The starting design was a 73-residue minibinder of four helices and a short strand, set against an ArsR family transcriptional regulator from Thermofilum sp. All structures and binding outcomes described here were computed predictions, not measurements.

Target sequence: MNAEEVLARKPWLLPFLYAILQGVEARAGPLSKALGVKRQVAKAALRELAKIGALEGYSLKRELAEWLERQSIAVKGRRALWRKGQTYVLAVARRNRVSIYTLPADLVDKVETLLKSCEEVSAADAASTLGCSPLAASRALQVLIVLGKVKRVGRLYRYA

Starting binder sequence: DTEEARRRIEEGDLEVLEVAADYADHVAQGGGSFPYRVNPPSPDSYTVEELLAAFDALSDEDKEDLAADIAAL

Predicted starting complex, target first:
Amino acid sequence: MNAEEVLARKPWLLPFLYAILQGVEARAGPLSKALGVKRQVAKAALRELAKIGALEGYSLKRELAEWLERQSIAVKGRRALWRKGQTYVLAVARRNRVSIYTLPADLVDKVETLLKSCEEVSAADAASTLGCSPLAASRALQVLIVLGKVKRVGRLYRYA
Amino acid sequence: DTEEARRRIEEGDLEVLEVAADYADHVAQGGGSFPYRVNPPSPDSYTVEELLAAFDALSDEDKEDLAADIAAL
Repeated sequence: MNAEEVLARKPWLLPFLYAILQGVEARAGPLSKALGVKRQVAKAALRELAKIGALEGYSLKRELAEWLERQSIAVKGRRALWRKGQTYVLAVARRNRVSIYTLPADLVDKVETLLKSCEEVSAADAASTLGCSPLAASRALQVLIVLGKVKRVGRLYRYA
Repeated sequence: DTEEARRRIEEGDLEVLEVAADYADHVAQGGGSFPYRVNPPSPDSYTVEELLAAFDALSDEDKEDLAADIAAL
């Protein structure tokens, strides 16, 4: 099984893969607790992981774990971030679903550069400055938070 | 809790509105046949008033699920 092809087609598995990589047992209870998802979401993820042959016992197969460690990946809580070429894929584990957001890496770079030159920005100010929607700016800021480059204070974002 | 979640939606923070809009879309789609969505609709598809009304119409279980999602921000 080609891990990159599987993740491109099923990016919602990312939070589960990274939780297991970090030592959470590949079982519905531990995954549900670690990610805050309902057990049925964790069970669905486990079925897909078993189907693609990703698991060995309660852990990832070694080859897959080694491949994941080489990827451009960041995790913060329920958020898993994967850089696929010039696109960031942000997967957010929610209570009853996983939300997947894709955004251009160059937008994230532009927002980072703006924050290096400004002390603080709101998502609206970043959007106005860069000529993008406030939502696009907000998602880029969320990516930068996951990367550990930005932190949020109230409604403002600071370069960390 | 659900009271705090409602207050946060009313305050109109973009990250909170994004979660609320994502959830409103999830419910409207009947939860779908698969437990994920790619690029769900933005909060621009809804007013704050529409998101509050959608929240108020949720079952107690659904309100608690959305509140948990908001609290995790």

The binder's strand, residues 36 to 38, paired through its backbone with the target strand carrying V98 and I100. Its second helix presented E15, E18 and D22 to a surface rich in arginine, including target R94, R97, R139 and R152. Its fourth helix brought E61, D65 and D69 to a neighboring basic patch around target K38, R78 and R95.

The first change, E18D, was predicted to be helpful. Binder E18 had touched target Y101, L135 and Q142 and formed a salt bridge with R139. The shorter aspartate kept L135 and R139, while binder E15 took over the hydrogen bond to target Q142 and released R79. A short acid apparently sufficed to reach the arginine. This became the working design.

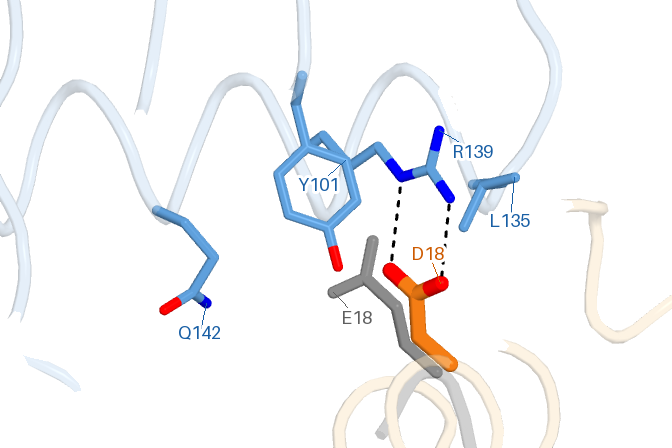
E18D, with the old side chain in gray, the new one in orange, and target Y101, L135, R139 and Q142 in blue. These views use one predicted model apiece and draw its polar contacts as dashes; the text follows the consensus of the predictions, so the two can differ.

A design with H26W and V38E outperformed the working design in silico. On the second helix, tryptophan lay against target R97 as histidine had, and on the strand, glutamate took valine's place against target I100. A broader ring may cover an arginine better, although neither change was tested alone. Both were carried forward.

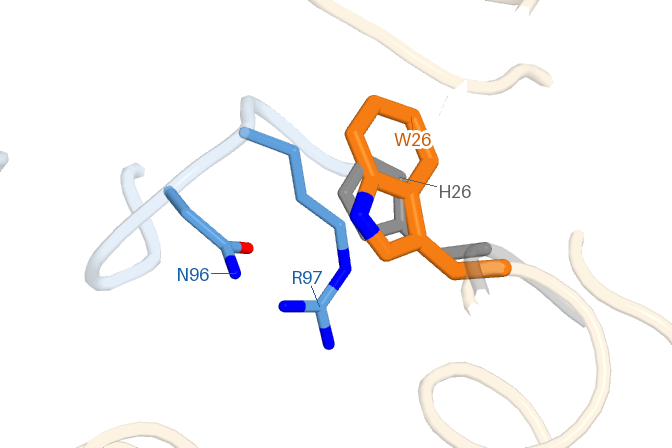
H26W beside target N96 and R97.

R37Q with E38V, both in the strand, was disfavored by the calculation. Glutamine preserved the backbone hydrogen bonds to target V98 and I100 but lost the packing against R97, while valine still rested on I100. Either the lost packing or the removal of an acid could have mattered, and neither change was kept.

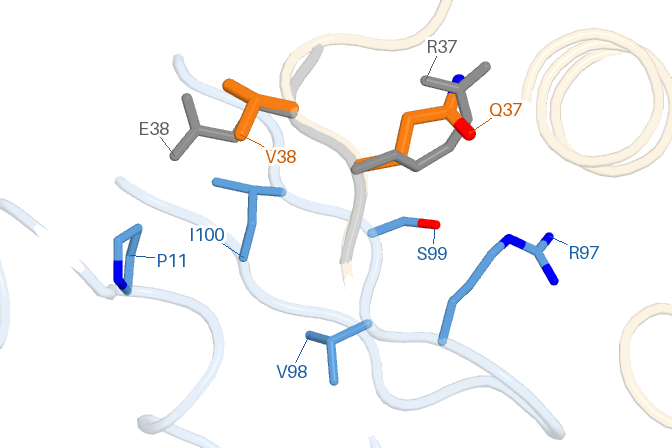
R37Q and E38V with target P11, R97, V98, S99 and I100.

Combining T2I with R37Q underperformed in silico. Position 2, in the first helix, had no lasting contact with the target before or after. Binder Q37 again lacked the packing on target R97, and binder F34 came away from target Q40, V41 and A44, suggesting a shift in the loop before the strand. The working design stood.

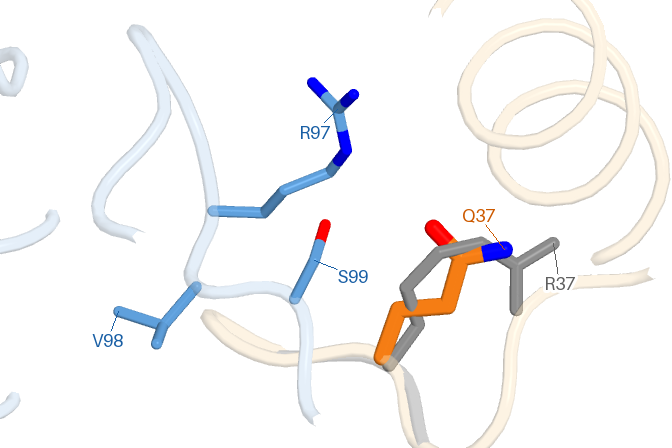
R37Q beside target R97, V98 and S99.

D13S, V19I and Y23L together were predicted to be very harmful and were dropped. Serine gave up a loop salt bridge to target R152. On the second helix, leucine stayed against target R97 but lost tyrosine's hydrogen bond to N96, and position 19 remained marginal. The two missing polar interactions offered a plausible explanation.

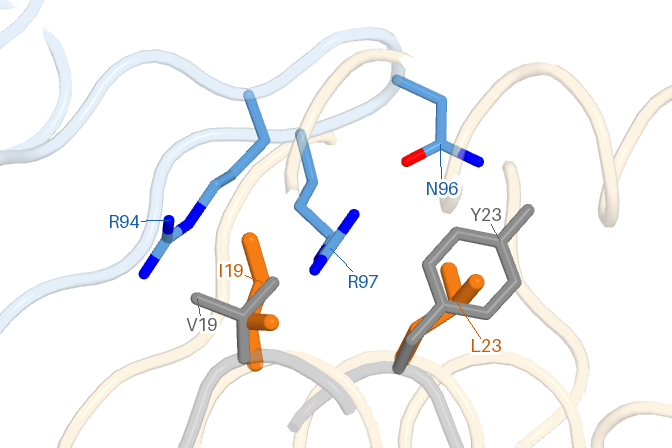
Y23L and V19I near target R94, N96 and R97.

The calculation strongly disfavored P35L with E61M and D69S. The loop proline had nestled against target W12 and A44, whereas leucine met V41. The fourth helix also lost salt bridges to target K38 and R97. Removing two acids from a basic surface probably contributed, and all three changes were discarded.

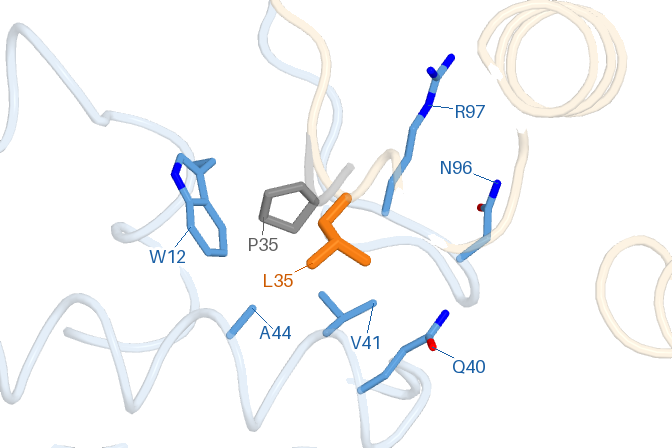
P35L among target W12, Q40, V41 and A44.

T2I, F34M and R37Q in combination were favored by the calculation and entered the working design. Binder I2 stayed off the target, and Q37 held the strand pairing, this time also lying against target R97. Loop residue F34 had rested on target Q40, V41 and A44, while methionine only grazed N96 and R97. Elsewhere, binder E15 and D22 gained salt bridges to target R79 and R94, respectively. Since T2I with R37Q had underperformed, F34M made the difference in this setting, perhaps by letting the binder settle differently, as its own contacts explained little.

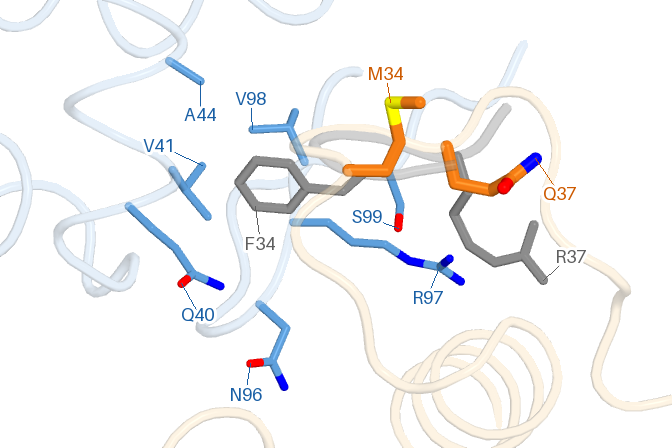
R37Q and F34M with target Q40, V41, A44, N96 and R97.

Y36L paired with D65I was predicted to be harmful and was not retained. On the strand, leucine kept target W12 but exchanged V98 for I100. On the fourth helix, isoleucine still touched target K38 and R95 but could not form aspartate's salt bridges to them. Nonpolar contact may have been a poor substitute for charge pairing.

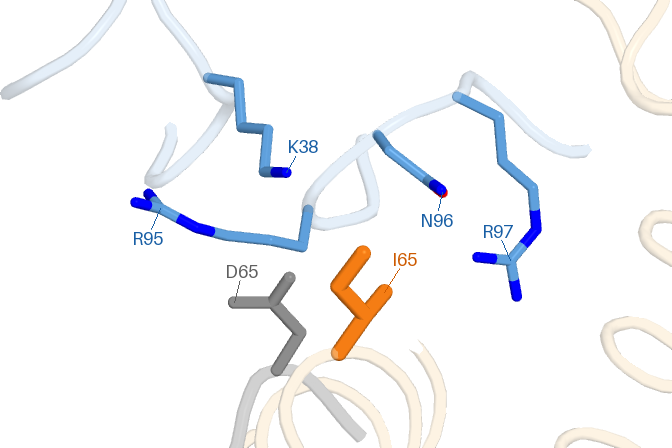
D65I beside target K38, R95, N96 and R97.

A design carrying D22E, D25Y and Q37R underperformed by a wide margin in silico. Glutamate kept the salt bridges to target R94 and R97 but lost packing on R94 and a backbone hydrogen bond with R97. Tyrosine forfeited the bridge from binder D25 to target R97, and position 37 no longer lay against that arginine. All three changes thus disturbed contacts with one target residue, a possible source of the penalty, and none was kept.

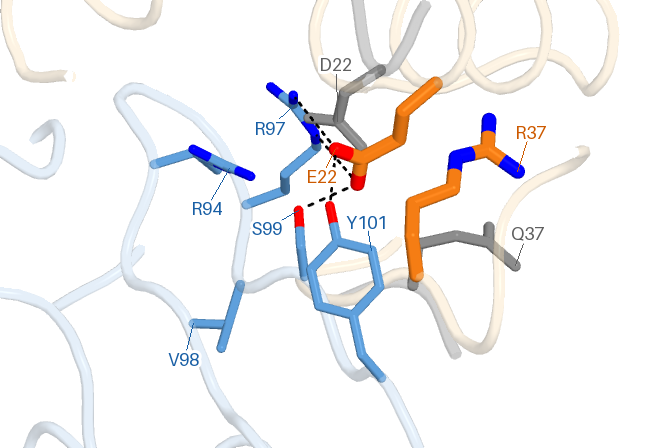
D22E and Q37R with target R94, R97, V98, S99 and Y101.

E61L alone, on the fourth helix, was strongly disfavored by the calculation and set aside. The glutamate had only brushed target K38 in the working design, and leucine found no steady partner. Charges can attract without close contact, which may have mattered, but the local contacts did not explain so large an effect.

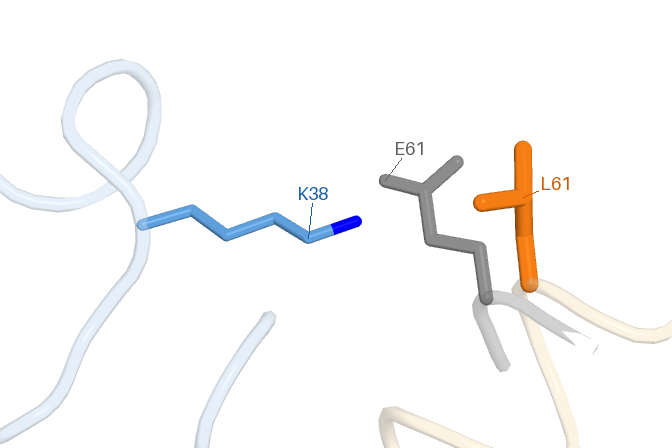
E61L near target K38.

The single reversal Q37R was predicted to be very harmful, so glutamine stayed. Both residues paired with target V98 and I100 and lay against R97. Farther away, binder D22 lost its hold on target R94, and binder L14 left target S138. Since earlier glutamine designs with F34 had underperformed, the preference at position 37 may have depended on its neighbors.

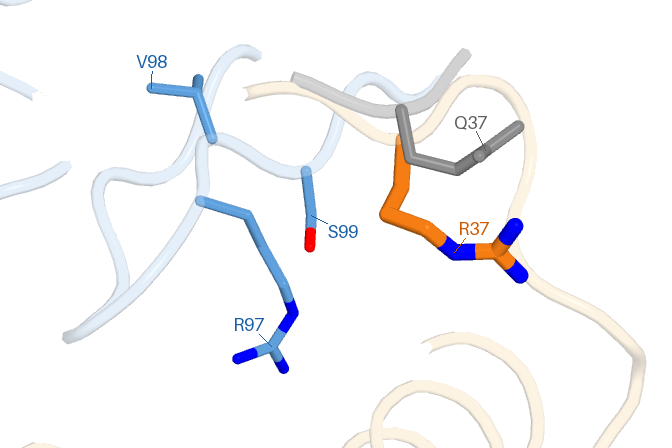
Q37R beside target R97, V98 and S99.

D22E with E49A greatly underperformed in silico and was dropped. Position 49, on the third helix, had no stable target contact in either form. The longer acid at 22 still bridged to target R94 and R97, but binder D25 and Q37 both lost contact with R97. The extra methylene may have upset the arrangement around that arginine, although an effect of E49A could not be excluded.

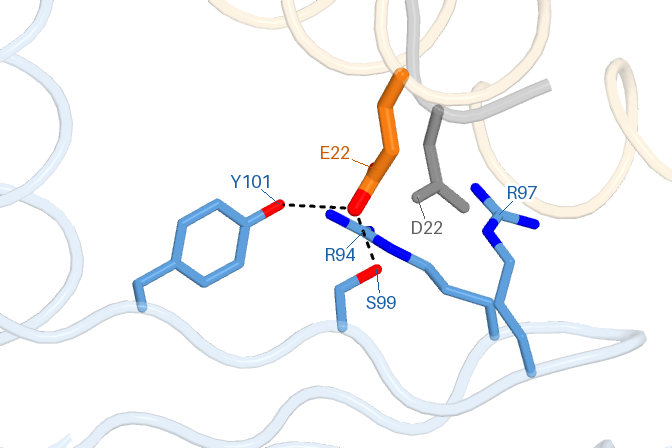
D22E among target R94, R97, S99 and Y101.

P40L and D65Y together were heavily disfavored by the calculation. Just after the strand, leucine kept proline's contact with target Y101 but not S99, and binder N39 lost its backbone hydrogen bond to target I100. Tyrosine at 65 touched target K38 and R95 without the salt bridges. Frayed strand pairing and lost charge were both plausible costs, and the working design was left unchanged.

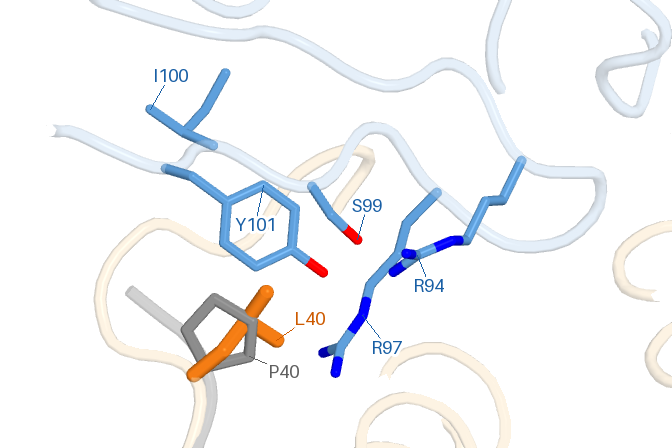
P40L with target S99, I100 and Y101.

M34T was predicted to be highly harmful. Methionine had only skimmed target N96 and R97, and threonine made no lasting contact, while binder E15 lost its bridge to target R79. The direct contacts did not account for the size of the effect, which may have come from the shape of the loop. Methionine remained.

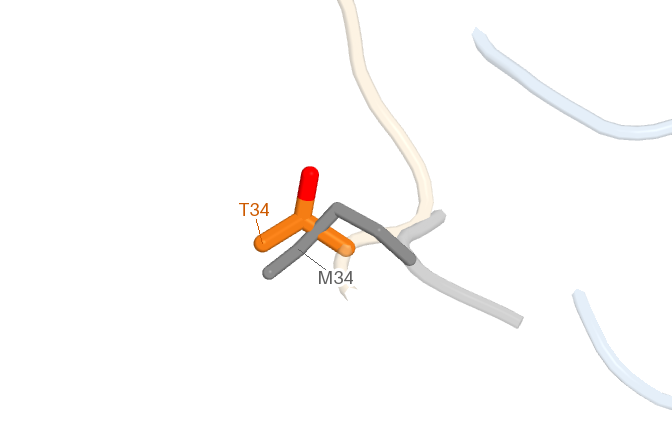
M34T, with no target residue close enough to be drawn.

With D22Y and D25L on the second helix, the design underperformed severely in silico. Tyrosine lay against target R94 and R97 but made none of aspartate's salt bridges or hydrogen bonds, and leucine lost the bridge to R97. These arginines appeared to need opposite charge more than added bulk, and both aspartates stayed.

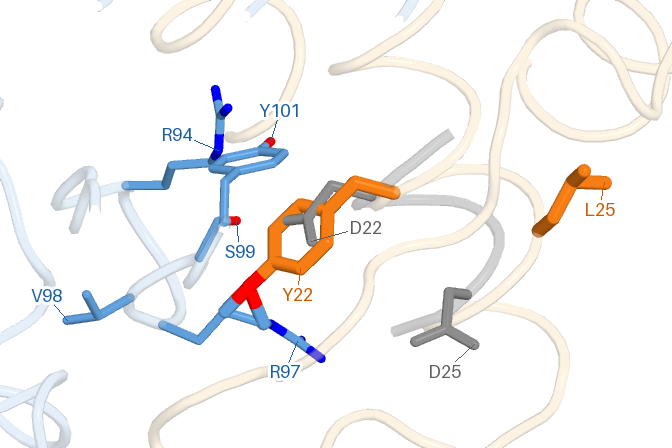
D22Y and D25L with target R94, R97, V98, S99 and Y101.

G32E was predicted to be harmless, faring about the same as the working design. The loop glycine had scarcely reached target Q40, and glutamate found no partner, so the added charge seemed to offer nothing here. It was not adopted.

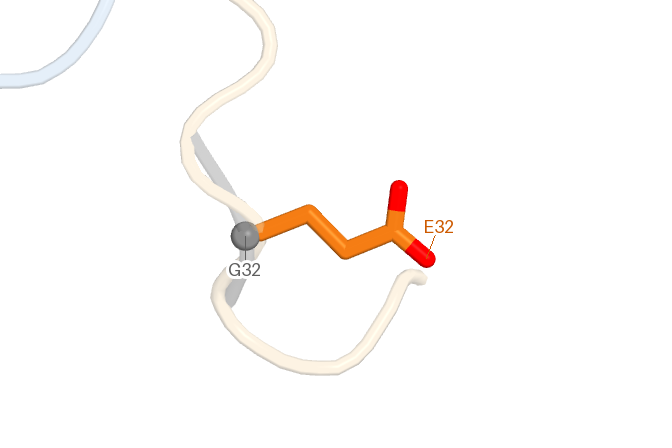
G32E, with no target residue near enough to show.

The calculation strongly disfavored L73P, at the binder's C terminus. Leucine had lightly touched target R79, and proline gained a backbone hydrogen bond to it. Meanwhile binder E15 lost its salt bridge to that arginine, and binder D22 lost contacts with target R94 and R97. The new bond may have come at the expense of better ones, and leucine was retained.

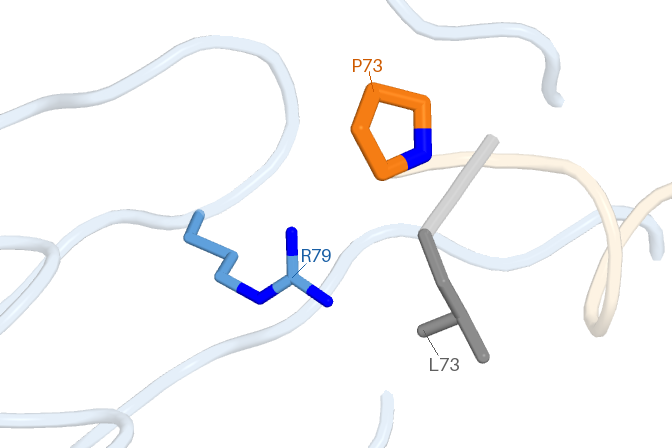
L73P beside target R79.

M34D with A72W was predicted to be very harmful and was not kept. Aspartate lost methionine's faint contacts with target N96 and R97, while tryptophan, on the fourth helix, rested on target R78 as alanine had. Binder D22 again loosened its hold on target R94 and R97. Replacing methionine may have been costly, as with threonine, but the bulky tryptophan could also have contributed.

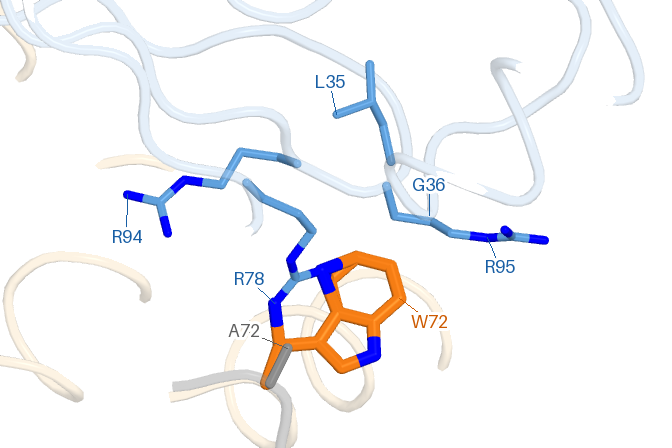
A72W among target L35, G36, R78, R94 and R95.

The best design overall carried T2I, E18D, H26W, F34M, R37Q and V38E. It far outperformed the starting design in silico, and its interface was predicted with confidence.

Final binder sequence: DIEEARRRIEEGDLEVLDVAADYADWVAQGGGSMPYQENPPSPDSYTVEELLAAFDALSDEDKEDLAADIAAL

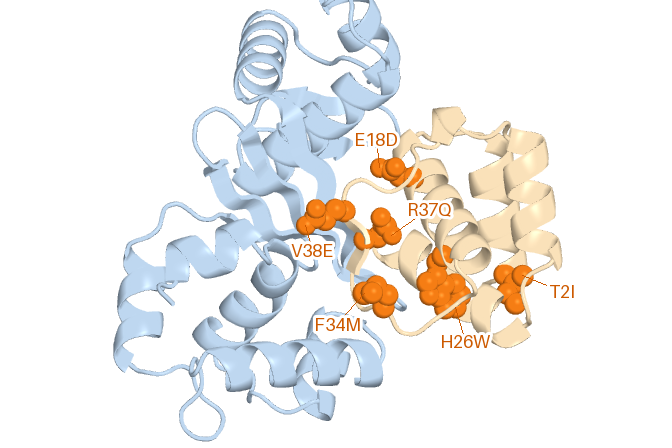
The final complex, with the target in pale blue, the binder in pale orange, and side chains that differ from the start as orange spheres.

For this target, the predictions favored a binder that paired a strand with target V98 and I100 and met the surrounding basic residues with well-placed acids. Binder D13 and E15 faced target R152, D18 faced R139, and D22 engaged R94 and shared R97 with D25. Binder D65 and D69 served target K38, R78 and R95. Aspartate was preferred to glutamate at position 18, and possibly at 22. Nonpolar and aromatic side chains completed the interface: binder L14 on target P134, W26 on R97, P35 and Y36 on W12, and P40 on Y101.

The calculation also favored M34 together with Q37, and W26 together with E38. It disfavored designs that traded interface acids for uncharged side chains, replaced the prolines flanking the strand, or put proline at the C terminus, although many of those changes were tested only in combination. Binder positions 34, 61 and 73 hardly touched the target, yet single changes there carried large predicted costs, so a light contact did not mark a position as free to change.